# Minibinder variants against 50S ribosomal protein L30

An isoleucine flanked by two glycines sits in a loop of the target, 50S ribosomal protein L30 from Gemmatimonadota. It offers a hydrophobic side chain in an otherwise largely polar, arginine-rich site.

Target sequence: MAKKKAPEPQKIAIKQIRSGIGRPTKHRRTLEALGIKRHQQTVIHNDTPAIRGMINQISHLVEVSEVEE

Starting design, a 90-residue minibinder: SMTARDLINELFDLIREYLGEEAAEDLRNYKNDLLEIAGNITVEDGEAVYDEVAATASGWAEEKGKDDPAVLAALKRRLRAAVDRFVSEN

All structures and binding effects here are computed, and none is measured.

In the starting model, binder Leu34, Ile37, Ile41 and Val49 gather around target Ile21, and binder Glu52 hydrogen-bonds beside it. Binder Tyr30 and Thr56 meet target His39, while binder Ala55 and Glu63 meet target Arg38. Each variant is built on the best design so far and compared with it.

Variant 1. I37Y and E52T change two binder residues that touch target Ile21. Ile37 is in helix 2, and Glu52, in helix 3, also hydrogen-bonds to target Gln16, Ser19 and the Gly20 backbone. Under these mutations, the interface is predicted to weaken. No reliable bound arrangement emerges. Threonine may be too short or tyrosine too bulky, but their effects cannot be separated.

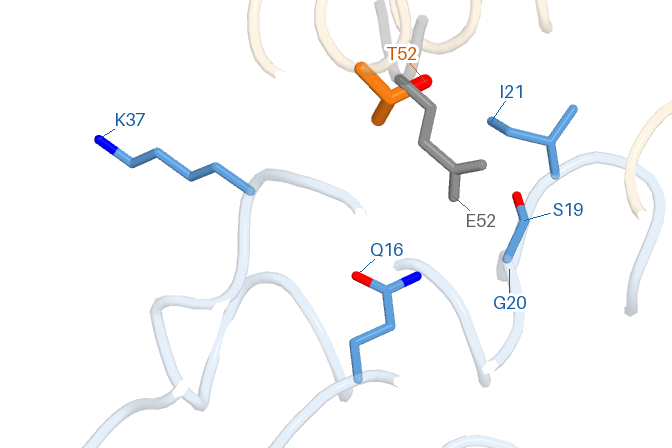
E52T beside target Gln16, Ser19, Gly20 and Ile21, with the old side chain gray, the new one orange and target residues blue. These views use one predicted model apiece and draw its polar contacts as dashes; a bond that most other predictions lack is treated as absent in the text.

Variant 2. L34Y replaces a helix 2 leucine resting on target Ile21, and A48R replaces a helix 3 alanine that grazes target Ile21 and Arg28. With both in place, modelled binding is weaker than for the starting design. The binder's placement is uncertain. Crowding around target Ile21 and repulsion from target Arg28 are both plausible.

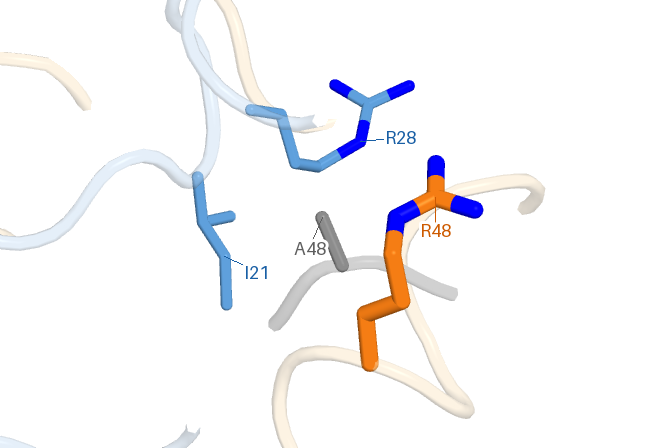
A48R with target Ile21 and Arg28.

Variant 3. E52D shortens the binder glutamate that hydrogen-bonds to target Gln16, Ser19 and Gly20. With E52D, the binder is expected to bind less tightly. The model yields no trustworthy contacts. Since the charge is retained, the likely problem is reach: aspartate holds its carboxylate one methylene closer to the helix.

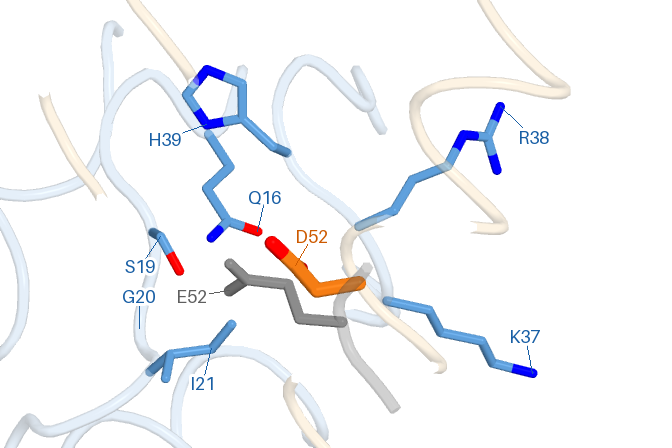
E52D with nearby target residues, including Gln16, Ser19 and Gly20.

Variant 4. Y30P puts proline in binder helix 2, where tyrosine lies against target His39. The computed result is weaker binding. The complex is poorly defined. Proline removes the aromatic ring and lacks the amide hydrogen used in helical bonding, so both packing and helix shape may suffer.

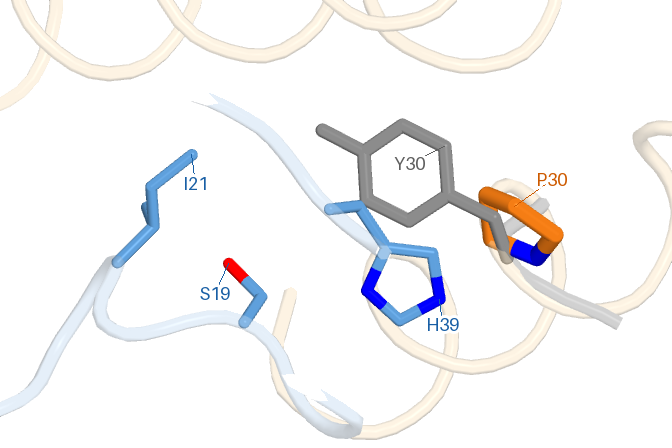
Y30P with target Ser19, Ile21 and His39.

Variant 5. Y30L and T56N alter both binder residues that pack against target His39. Thr56, in helix 3, also hydrogen-bonds to that histidine's backbone. The predicted takeaway is that binding deteriorates. No dependable pose results. Either mutation could spoil the fit around the histidine.

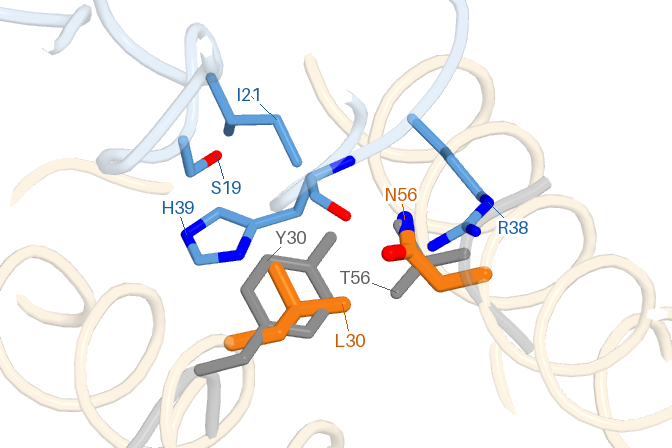
T56N and Y30L with target Ser19, Ile21, Arg38 and His39.

Variant 6. Y30N replaces the binder ring on target His39 with a small amide, while A48T enlarges the alanine near target Ile21 and Arg28. Under this pair, the modelled interface becomes weaker. New contacts cannot be assigned. Lost aromatic packing may contribute, as may threonine's lower preference for helices.

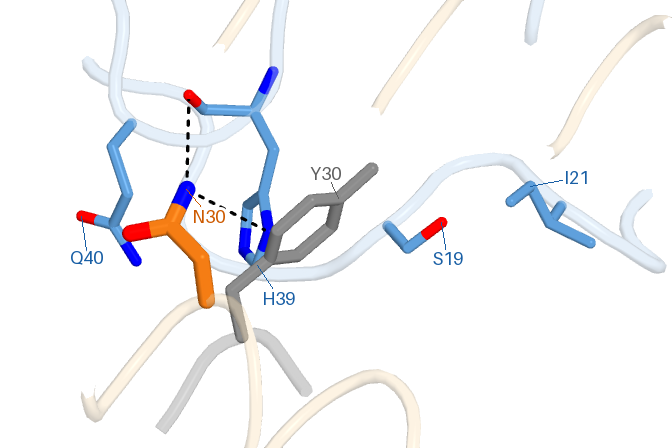
Y30N with target Ser19, Ile21, His39 and Gln40.

Variant 7. E63D shortens a binder glutamate in helix 3 that forms a salt bridge with target Arg38. With E63D in place, predicted binding is about the same, and the mutation is not kept. Asp63 has no persistent target contact, which suggests that the bridge contributes little, as is common for ion pairs exposed to water.

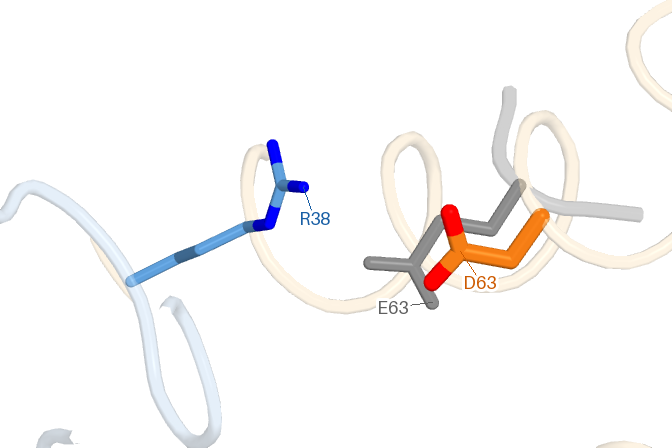
E63D with target Arg38.

Variant 8. A55I enlarges a binder alanine in helix 3 that sits against target Arg38. The binder is expected to bind less tightly, so the starting design remains the best so far. The variant has no well-defined placement. A branched side chain may not fit where the methyl group does.

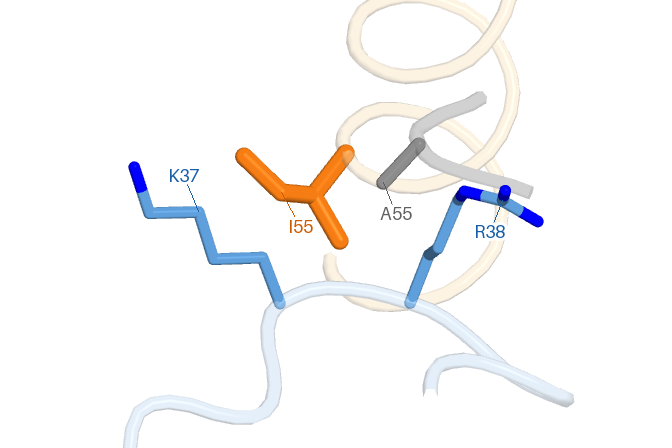
A55I with target Lys37 and Arg38.

Variant 9. I37Q makes a binder position on target Ile21 polar, and A74D adds charge in helix 4, where alanine has no lasting target contact. The computed result is much tighter binding, and both mutations are carried forward. Binder Gln37 packs against target Arg23, binder Asn40 gains contact with target Gly22, and binder Asp74 remains unengaged. Broader coverage of the target loop is a plausible explanation, but neither mutation is tested alone.

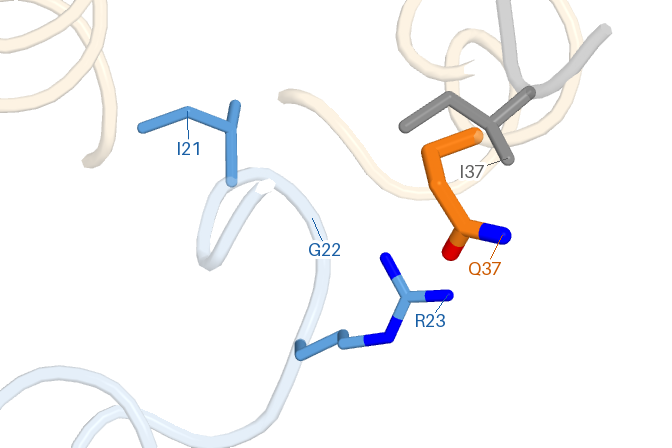
I37Q with target Ile21, Gly22 and Arg23.

Variant 10. A48I adds bulk to binder Ala48, which now rests against target Arg28. In the prediction, binding deteriorates, and alanine stays. Ile48 touches the same arginine, so the contacts do not explain the loss.

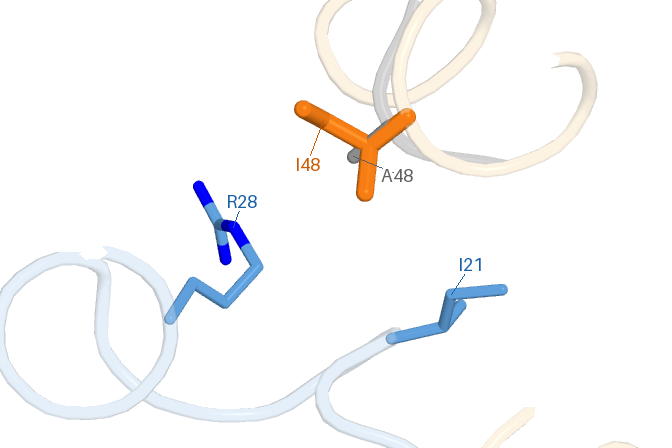
A48I with target Ile21 and Arg28.

Variant 11. Y30Q exchanges the binder ring against target His39 for a flexible amide. Under Y30Q, the interface is predicted to become much weaker. The binder can no longer be placed reliably. Because glutamine suits helices, the loss probably reflects the missing aromatic surface, consistent with the earlier replacements of Tyr30.

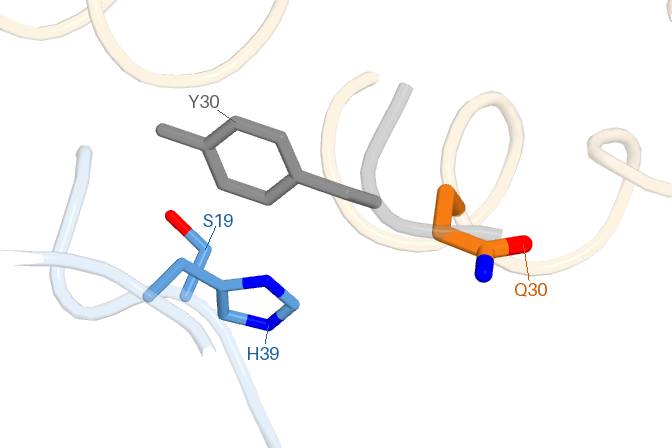
Y30Q with target Ser19 and His39.

Variant 12. G59Q adds a side chain in binder helix 3, where glycine only brushes target Arg38. With G59Q in place, modelled binding is stronger than for the best design so far, and the mutation is kept. Gln59 lies against that arginine, although binder Glu52 loses its packing on target Ser19 and its bond to the target Gly20 backbone. The added contact, perhaps with a steadier helix, seems to outweigh those losses.

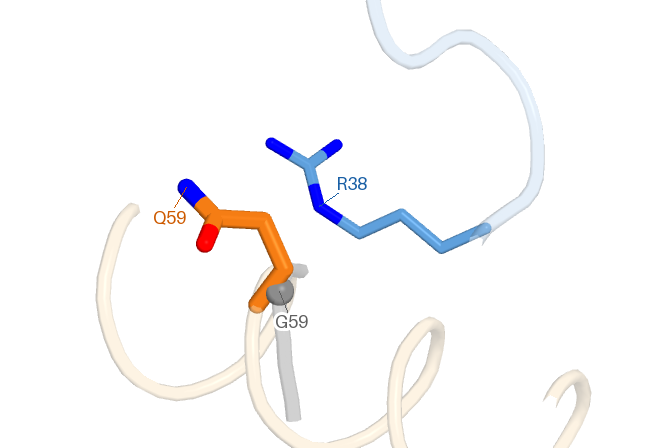
G59Q with target Arg38.

Variant 13. E25D shortens a binder glutamate in helix 2 that has no regular target partner. The binder is expected to bind just as tightly, and glutamate is retained. Asp25 also lacks a partner, which probably explains the indifference.

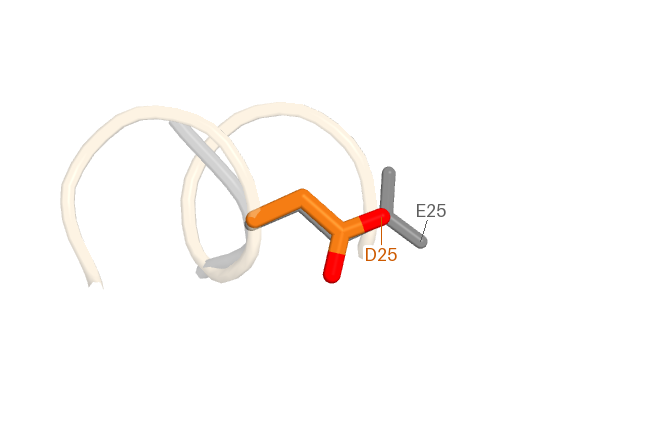
E25D, with no target residue near enough to draw.

Variant 14. E36R reverses a charge in binder helix 2 that skims target Arg18, and A48L enlarges the alanine on target Arg28. The computation gives weaker binding, and neither is kept. Binder Arg36 makes no stable contact, Leu48 touches target Ile21 and Arg28, and binder Asp45 gains a salt bridge to target Arg28. These gains do not explain the result, though positive charge near a basic site may be costly.

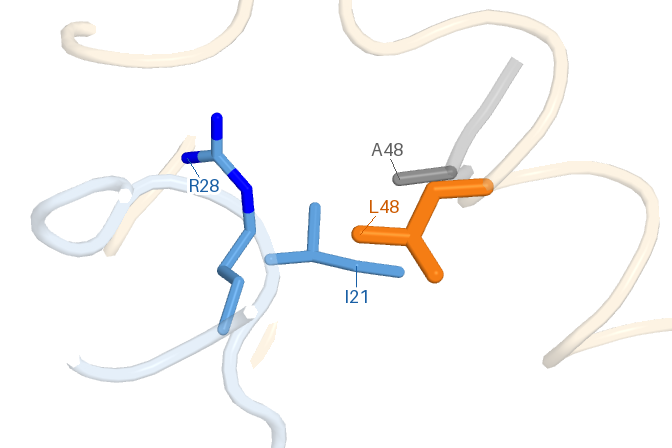
A48L with target Ile21 and Arg28.

Variant 15. Q59D puts a short acid in place of the binder glutamine lying on target Arg38. The predicted takeaway is that binding deteriorates sharply. Yet Asp59 keeps the packing and adds a salt bridge, and binder Ala55 gains contact with the same arginine. The cause may lie outside these contacts, in aspartate's poor helix preference or the cost of stripping water from its charge.

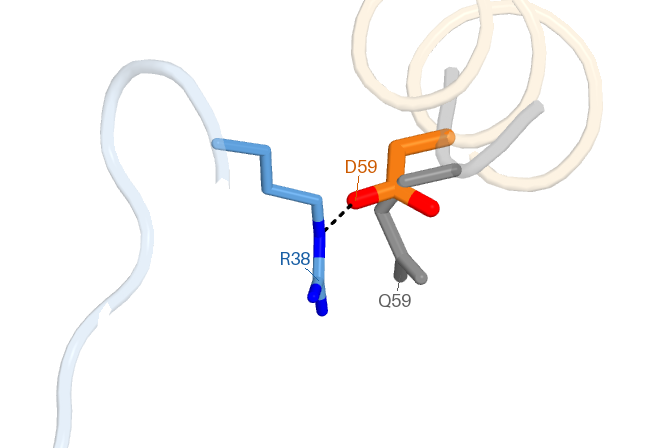
Q59D with target Arg38.

Variant 16. D6E lengthens an acid in binder helix 1 that makes no sustained target contact. Under D6E, the modelled interface becomes neither stronger nor weaker, and the mutation is dropped. Glu6 is likewise unengaged, so this conservative change probably has little to disturb.

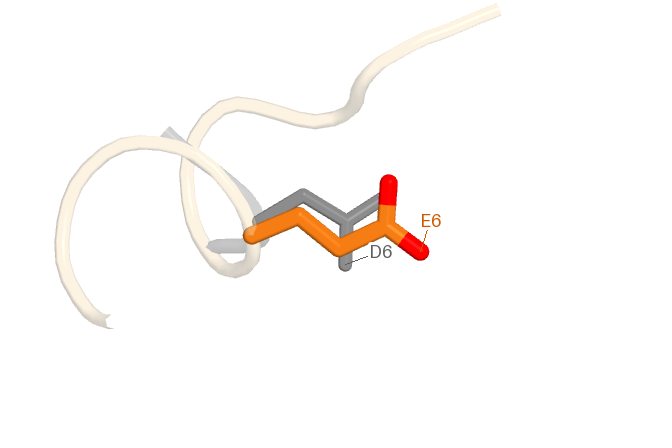
D6E, with no target residue within drawing range.

Variant 17. Q37N shortens the binder amide resting on target Arg23. With Q37N in place, predicted binding is weaker than for the best design so far. Asn37 instead hydrogen-bonds to the backbone of target Ile21 and Gly22, and binder Glu52 regains packing on target Ser19. Glutamine's reach to the arginine appears to be worth more than these contacts.

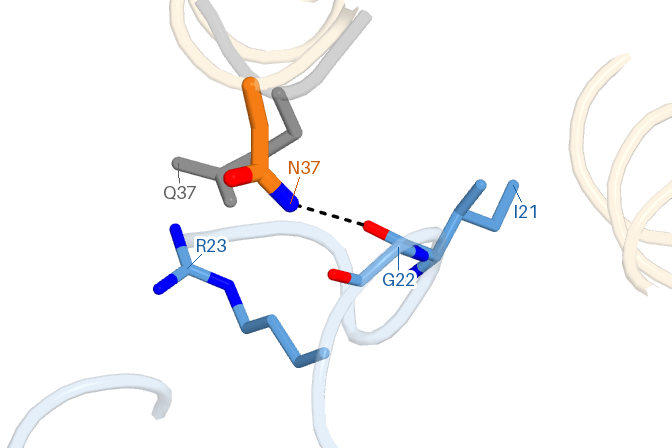
Q37N with target Ile21, Gly22 and Arg23.

Variant 18. A48S adds a hydroxyl to the binder alanine on target Arg28. E52D shortens the glutamate that hydrogen-bonds to target Gln16 and Ser19 and touches target Ile21 and Arg38. With both, the binder is expected to bind far less tightly. No convincing complex emerges. Lost reach would agree with variant 3, though serine may share responsibility.

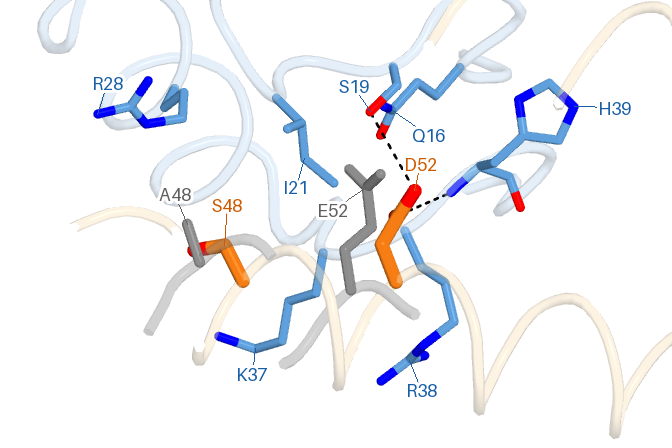
E52D and A48S with target residues including Gln16, Ser19, Ile21, Arg28 and Arg38.

The overall best design is variant 12, which carries I37Q, G59Q and A74D. It has a confidently modelled interface and is predicted to bind much more tightly than the start.

Final sequence: SMTARDLINELFDLIREYLGEEAAEDLRNYKNDLLEQAGNITVEDGEAVYDEVAATASQWAEEKGKDDPAVLADLKRRLRAAVDRFVSEN

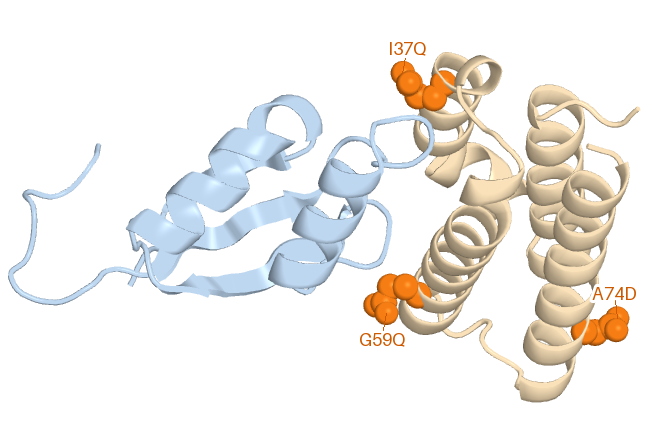
The final complex, with the target pale blue, the binder pale orange and side chains that differ from the start as orange spheres.

The predictions favor a binder that surrounds target Ile21 with aliphatic side chains, here Leu34, Ile41 and Val49, and borders them with long polar ones. Binder Gln37 reaches target Arg23, Glu52 reaches target Gln16 and Ser19, and Gln59 lies along target Arg38. Target His39 appears to want an aromatic partner at binder position 30, and its backbone bonds to binder Thr56. Binder Asp33 meets target Arg18 and Ser19, and binder Asn40 meets target Gly22, though neither position is tested.

The predictions also favor keeping alanine at binder positions 48 and 55. They argue against bulk there, against removing the ring at 30, and against shorter side chains at 37, 52 and 59. Even on this basic surface, an extra salt bridge or hydrogen bond does not ensure tighter predicted binding, and side-chain length and fit seem to matter more.